Client: The target is tRNA 2-thiouridine synthesizing protein B from Desulfovibrionales: MLFFVNKPEEKVLERIALVGGDEDKALLLVGDAAVLGTAHWEEKLEDMDVEDIYVAKDAVDARNIELSDNCEVVDYAQMVDLLLGSDEKVVSL

My starting binder is this nanobody: QVQLQESGGGLVQAGGSLRLSCAASGFTSSNAWMGWYRQAPGKEREFVAWIVDEDKLIYADSVKGRFTISRDNAKNTVYLQMNSLKPEDTAVYYCARIDFDDDEISGYWGQGTQVTVSS

Backbone model:
């Protein structure tokens, strides 16, 4: 299940856990939500069964943040491929 | 009901030009990304061009400088101007759209239009 995340709030993570339940989750982090890809959140996201973390390149380039090793930086073409390639509707939070 | 309708495909000589159109109808979202993919026989569908907004246009390296994507918001239509066409550009060209709604992101594909470039 893919989640499109544009808000850097812990309450958004709580909603992702509720909607996704025990299923494996993928996050696409854009804008300010890129901070959720830092080491601070790594253990929380792992506990929520987040398997894949994608972070928008323009969000990383605009910010001075250090992403966890488990994040993949994606450009617009890769983001479009993720959004169009989903067999399920993408949840926006 | 929503629909993406491609048009403008056909047979053209190498070095020629074509302009593809994709008319979007039935969509209620005003926040949408649109673009073009293509699929040649025996190959996977590949990215061609994408328009996010007036200032964010993205092209595959293989078409940069030859193809131009544009949008007419009043007609809800996206165009692909294809210049200096090569036989390698022969493919079915698909229009694609991503709608950004408050709670959901939805993707849509058109039925495709054939472009054939002869040498």
């Amino acid at each position: 299940m893919l989640f499109f995340v544009n808000k850097p709030e812990e309450k958004v993570l709580e909603r992702i856990a509720l909607v996704g339940g025990d299923e494996d989750k993928a996050l696409l982090l854009v804008g300010d939500a890129a901070v959720l890809g830092t080491a601070h959140w790594e253990e929380k996201l792992e506990d929520m069964d987040v398997e894949d973390i994608y972070v928008a390149k323009d969000a990383v380039d605009a910010r001075n943040i250090e992403l966890s090793d488990n994040c993949e930086v994606v450009d617009y073409a890769q983001m479009v491929d993720l959004l169009l390639g989903s067999d399920e509707k993408v949840v926006s939070l | 009901q929503v629909q993406l309708q491609e048009s403008g495909g056909g047979l053209v000589q190498a070095g020629g030009s074509l302009r593809l159109s994709c008319a979007a109808s039935g969509f209620t979202s005003s926040n949408a990304w649109m673009g073009w993919y293509r699929q040649a026989p025996g190959k996977e569908r590949e990215f061609v061009a994408w328009i996010v907004d007036e200032d964010k246009l993205i092209y595959a390296d293989s078409v940069k400088g030859r193809f131009t994507i544009s949008r007419d918001n009043a007609k809800n239509t996206v165009y692909l101007q294809m210049n200096s066409l090569k036989p390698e550009d022969t493919a079915v060209y698909y229009c694609a759209r991503i709608d950004f709604d408050d709670d959901e992101i939805s993707g849509y594909w058109g039925q495709g239009t054939q472009v054939t470039v002869s040498s």

Where does it sit?

Consultant: Its CDRs and framework cover a target helix bearing Tyr76, Val80, Leu83 and Leu84, while CDR3 also reaches the target's strand residues Phe4, Val90 and Ser92. Numbering is sequential along each chain, not by an antibody scheme. All structures and effects here come from computation, not experiment.

Client: With that design as the reference, the first step is p.Val52Tyr + p.Ile58Leu. Both original CDR2 residues touch target Tyr76. What happens?

Consultant: The modelled interface deteriorates, and no reliable pose emerges. The new shapes may fit poorly around that tyrosine, but neither substitution can be singled out.

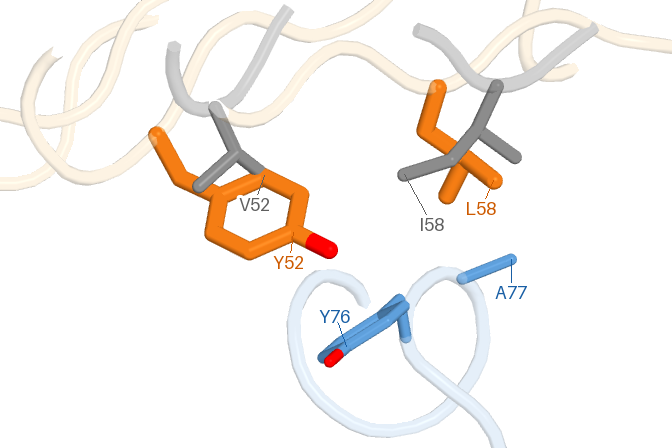
Close-up of p.Val52Tyr + p.Ile58Leu, with old side chains gray, new ones orange, and target Tyr76 and Ala77 blue. Throughout, dashed lines are the polar contacts of just the one model drawn; only those that persist from model to model count as bonds in the text.

Client: What about p.Ala32Tyr + p.Ile105Val? Ala32 has no stable contact; Ile105 touches target Phe4, Leu83, Val90 and Ser92, with a backbone hydrogen bond to Val90.

Consultant: The pair is expected to hurt, leaving the binder's placement uncertain. Valine is a carbon shorter and may underfill that largely hydrophobic patch, though its effect isn't isolated.

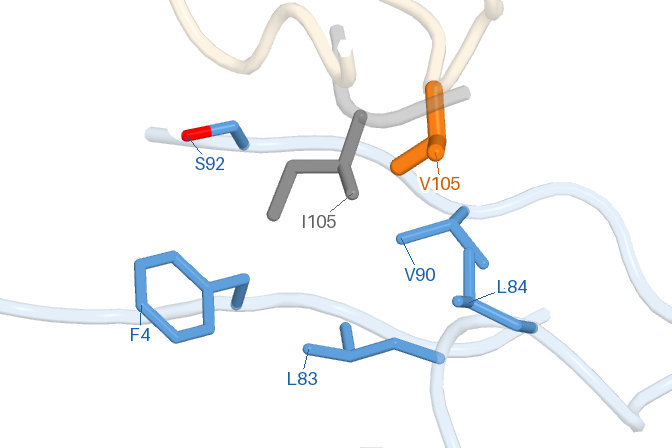
The p.Ile105Val substitution among target Phe4, Leu83, Leu84, Val90 and Ser92.

Client: And p.Ile58Val, trimming a side chain that meets target Tyr76?

Consultant: That is predicted to boost binding and becomes the reference. Val58 keeps the contact, while binder Tyr37 gains a hydrogen bond to target Asp81's backbone and binder Phe47 reaches target Val80. A smaller branched residue may let the framework settle closer.

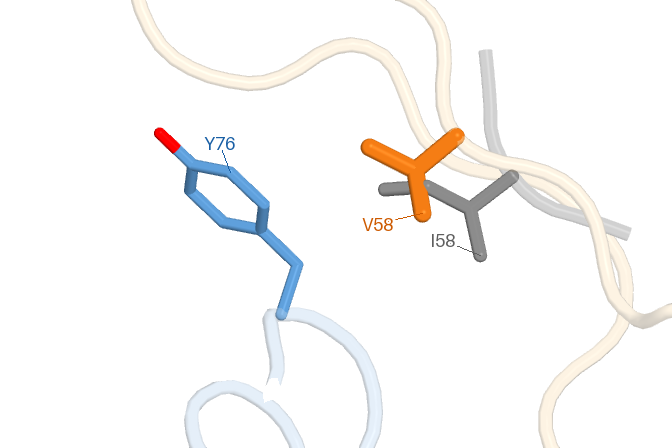
The p.Ile58Val substitution beside target Tyr76.

Client: Next is p.Lys56Tyr + p.Asp103Met. Lys56 lies against target Tyr76, and Asp103 pairs backbone to backbone with target Ser92.

Consultant: The modelled interface deteriorates sharply, without a trustworthy pose. Both substitutions replace charges with greasier groups, which may suit these positions poorly.

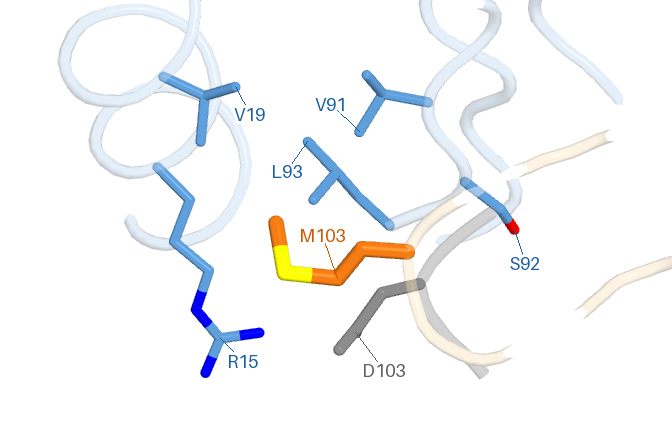
The p.Asp103Met substitution with target Arg15, Val19, Val91, Ser92 and Leu93.

Client: How about p.Ile98Met + p.Glu104Asp? In CDR3, Ile98 rests on target Val80, Leu83 and Leu84, and Glu104 forms a salt bridge with target Lys89.

Consultant: This is predicted to diminish binding greatly, and the new contacts can't be assigned. Methionine may fit the helix less snugly, and the shorter aspartate may struggle to reach the lysine.

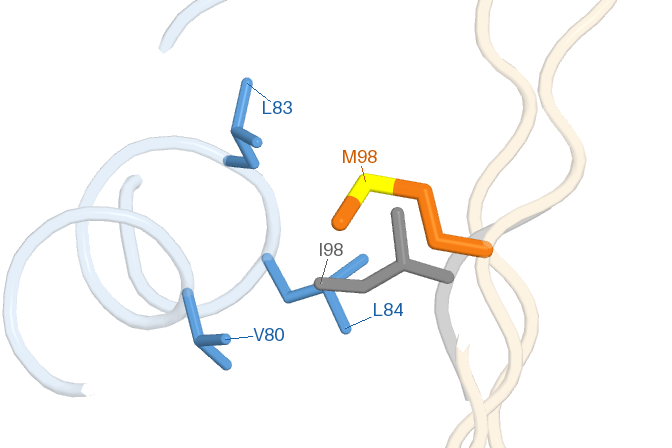
The p.Ile98Met substitution facing target Val80, Leu83 and Leu84.

Client: Then p.Glu54Gly + p.Asp103Glu? Glu54 has no regular partner, and Asp103 has that backbone bond to target Ser92.

Consultant: The modelled interface improves, so both enter the reference. Glu103 preserves the bond. Binder Asp53 now touches and hydrogen-bonds to target Tyr76, although it also nears the like-charged target Asp58. Glycine may let CDR2 adjust, but either substitution could be responsible.

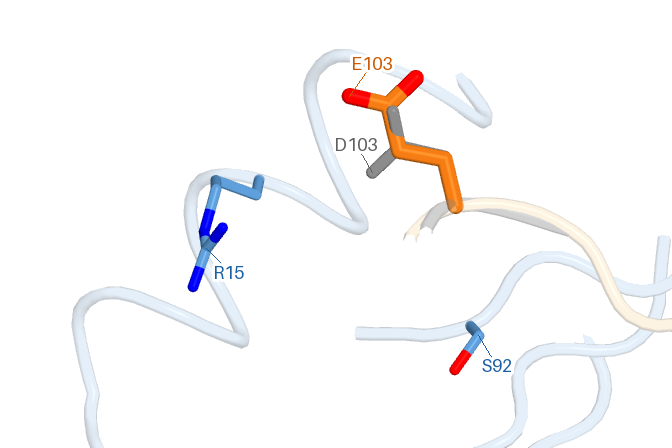
The p.Asp103Glu substitution near target Arg15 and Ser92.

Client: What does p.Asp55Gly do, at a CDR2 position with no persistent target contact?

Consultant: Predicted binding is about the same, and the reference stands. Gly55 finds no partner either. Binder Asp53 no longer sits near target Asp58, but binder Glu104 loses its salt bridge; perhaps these changes cancel.

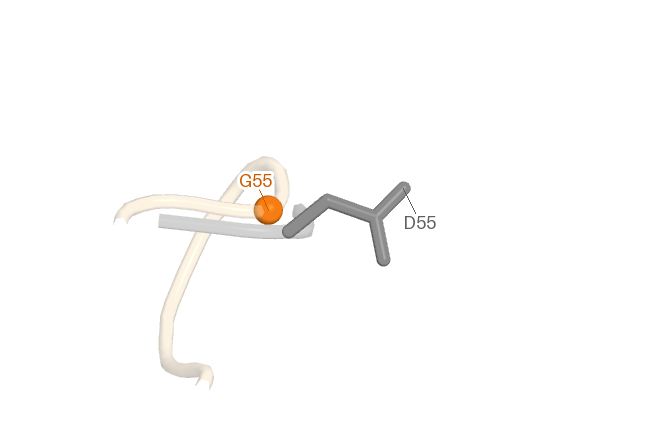
The p.Asp55Gly substitution, with no target residue near enough to draw.

Client: And p.Trp33Ser? This CDR1 tryptophan spans target Tyr76, Val80 and Leu83.

Consultant: It is expected to hurt badly. Ser33 makes no lasting contact. Binder Ala96 picks up target Leu84, but binder Phe47 leaves target Val80 and binder Asp53 loses its hydrogen bond. Serine probably cannot replace the broad ring over this hydrophobic surface.

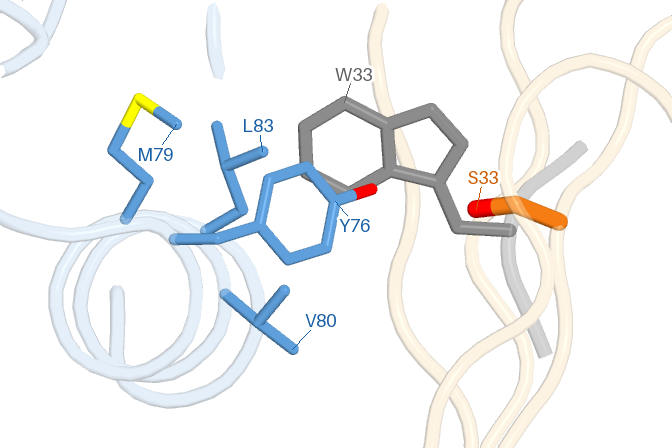
The p.Trp33Ser substitution opposite target Tyr76, Met79, Val80 and Leu83.

Client: What of p.Asp53Glu? Asp53 touches and hydrogen-bonds to target Tyr76, close to target Asp58.

Consultant: The modelled interface holds roughly level, so the reference keeps aspartate. Glu53 still touches the tyrosine, without the hydrogen bond or the nearby like charge, possibly an even trade.

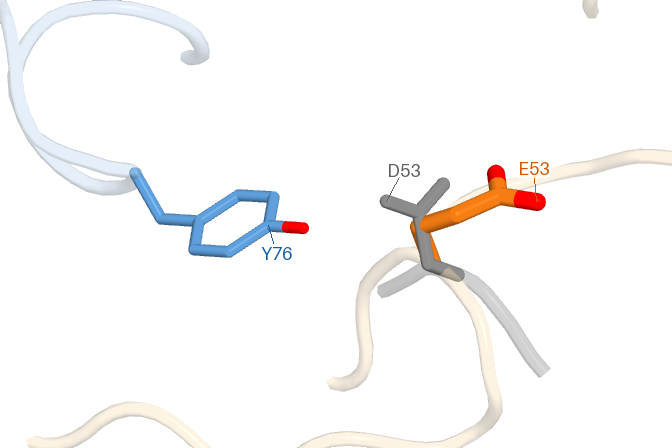
The p.Asp53Glu substitution next to target Tyr76.

Client: The next step is p.Val58Ser + p.Ile98Pro. Val58 meets target Tyr76; Ile98 meets target Val80, Leu83 and Leu84.

Consultant: Together they are predicted to diminish binding severely, with no dependable pose. Serine gives up hydrophobic surface and proline restricts the backbone, so either could be at fault.

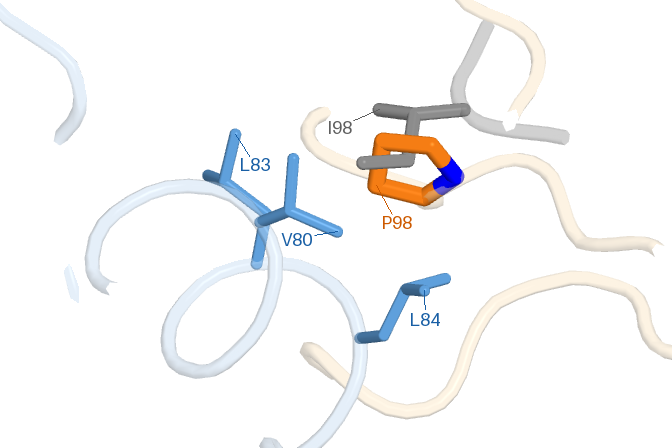
The p.Ile98Pro variant laid onto the earlier design's pose, with target Val80, Leu83 and Leu84.

Client: And p.Trp33Tyr + p.Lys56Leu? Trp33 covers target Tyr76, Val80 and Leu83. In this reference, Lys56 touches target Tyr76 and forms a salt bridge with target Asp58.

Consultant: The modelled interface deteriorates greatly, and the binder can't be placed reliably. Leucine cannot make that bridge, and tyrosine's smaller ring may cover too little helix.

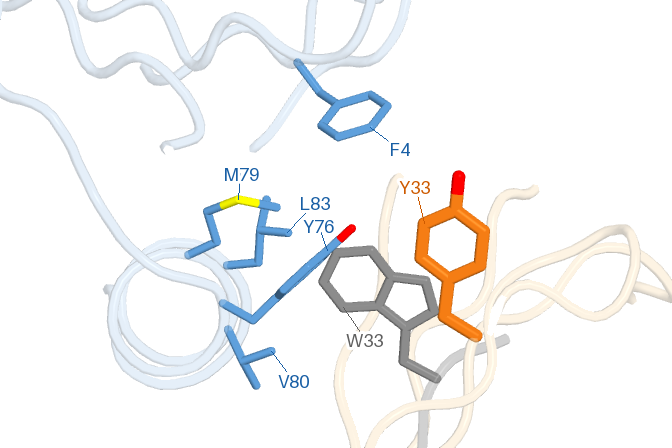
The p.Trp33Tyr substitution with target Phe4, Tyr76, Met79, Val80 and Leu83.

Client: How does p.Arg97His fare? Arg97 only grazes target Leu84.

Consultant: It is expected to hurt. His97 grazes the same residue, but binder Ile105 loses contact with target Leu83. The arginine may support CDR3's shape indirectly.

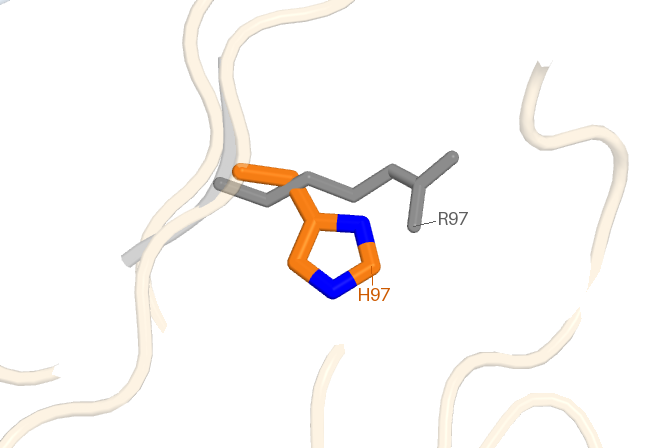
The p.Arg97His substitution, with no target residue within drawing range.

Client: What about p.Ile98Met alone, where isoleucine sits against target Val80, Leu83 and Leu84?

Consultant: Predicted binding diminishes steeply. Met98 touches the same residues, yet binder Glu104 stops resting against target Lys89, and binder Ile105 leaves target Leu83. The longer, unbranched chain may displace the rest of CDR3.

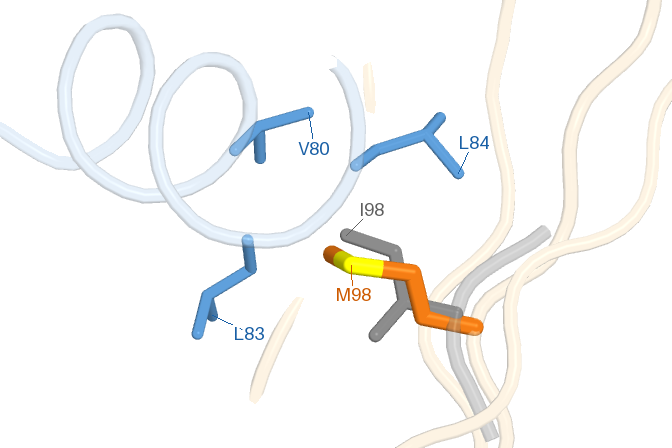
The lone p.Ile98Met substitution beside target Val80, Leu83 and Leu84.

Client: Then p.Trp33Lys + p.Trp50Phe? Trp33 contacts target Tyr76, Val80 and Leu83, and CDR2's Trp50 contacts target Val80 and Leu84.

Consultant: That is expected to hurt greatly, and no convincing pose results. Putting a charge on a hydrophobic face while shrinking another ring probably spoils the packing, though their shares are unknown.

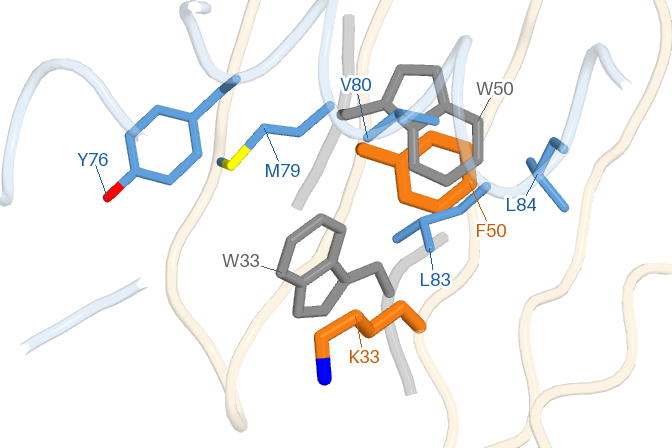
The p.Trp33Lys + p.Trp50Phe pair over target Tyr76, Met79, Val80, Leu83 and Leu84.

Client: And p.Ala32Tyr + p.Asp101Gly? Ala32 lacks a stable contact, and Asp101 just brushes target Ser92.

Consultant: This pair is expected to help and joins the reference. Tyr32 still has no steady partner, and Gly101 still brushes the serine. Binder Trp33 gains target Met79, while binder Asp53 stops resting on target Tyr76. The loops may settle differently, but direct contacts don't explain the gain. Since Tyr32 is tolerated here, p.Ile105Val looks the likelier culprit earlier, though the backgrounds differ.

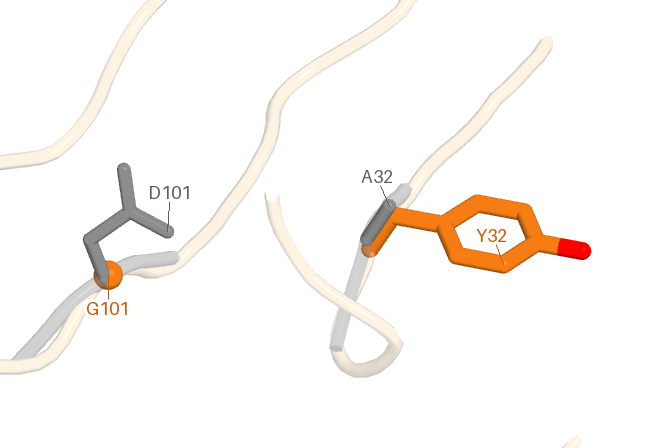
The p.Ala32Tyr + p.Asp101Gly pair, with no target residue close enough to show.

Client: What about p.Asp102Pro? Asp102 makes only glancing contact with target Ser92.

Consultant: The modelled interface deteriorates severely. Pro102 skims target Val91 and Ser92, and binder Glu104 loses both its packing and its salt bridge with target Lys89. Proline may force an unsuitable bend into CDR3.

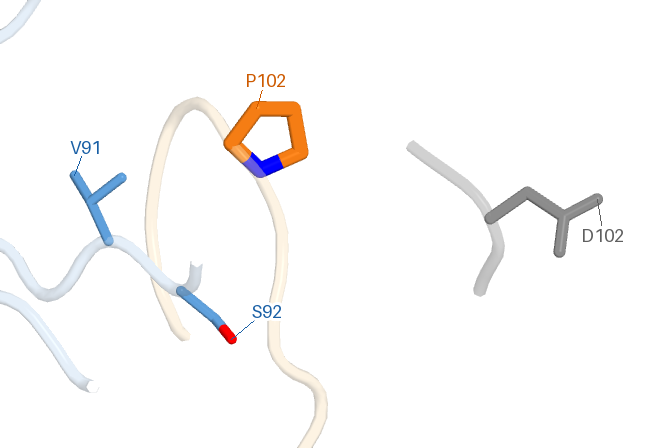
The p.Asp102Pro substitution near target Val91 and Ser92, with the old binder laid onto the new pose.

Client: Which design comes out best overall?

Consultant: The one carrying p.Ala32Tyr + p.Glu54Gly + p.Ile58Val + p.Asp101Gly + p.Asp103Glu. Its interface is confidently modelled and greatly improved over the start: QVQLQESGGGLVQAGGSLRLSCAASGFTSSNYWMGWYRQAPGKEREFVAWIVDGDKLVYADSVKGRFTISRDNAKNTVYLQMNSLKPEDTAVYYCARIDFGDEEISGYWGQGTQVTVSS

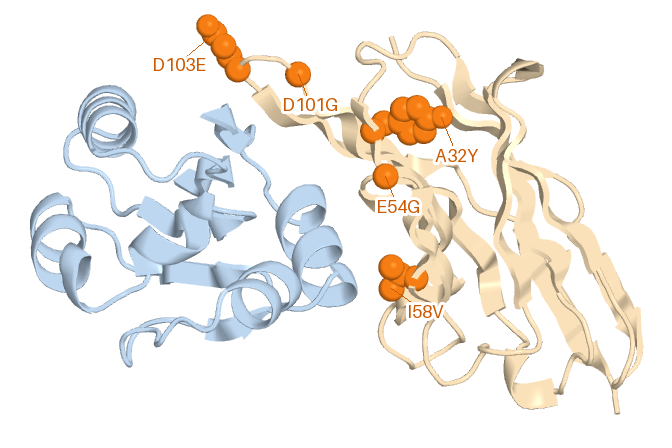
The whole final complex, with the target pale blue, the binder pale orange and side chains that differ from the start as orange spheres.

Client: So what does this target want from a binder?

Consultant: The predictions favor broad hydrophobic cover for the target helix around Val80, Leu83 and Leu84. On the binder, that means a large ring at Trp33 and a branched chain at Ile98, both supported by single substitutions. Binder Tyr37, Phe47, Trp50 and Trp109 complete the cover, with Tyr37 also hydrogen-bonding to target Asp81. Around target Tyr76, they favor the binder's compact Val58, alongside Val52 and Lys56.

In CDR3, the favored design sets hydrophobic Phe100 and Ile105 against target Phe4 and Leu83, keeps backbone bonds to target Val90 and Ser92, and offers acidic Glu104 to target Lys89.

The predictions argue against shrinking binder Trp33, replacing Ile98 with methionine or Arg97 with histidine, and putting proline at 102. They favor keeping the hydrophobic center intact while adjusting its edges, where even a residue with little target contact can matter.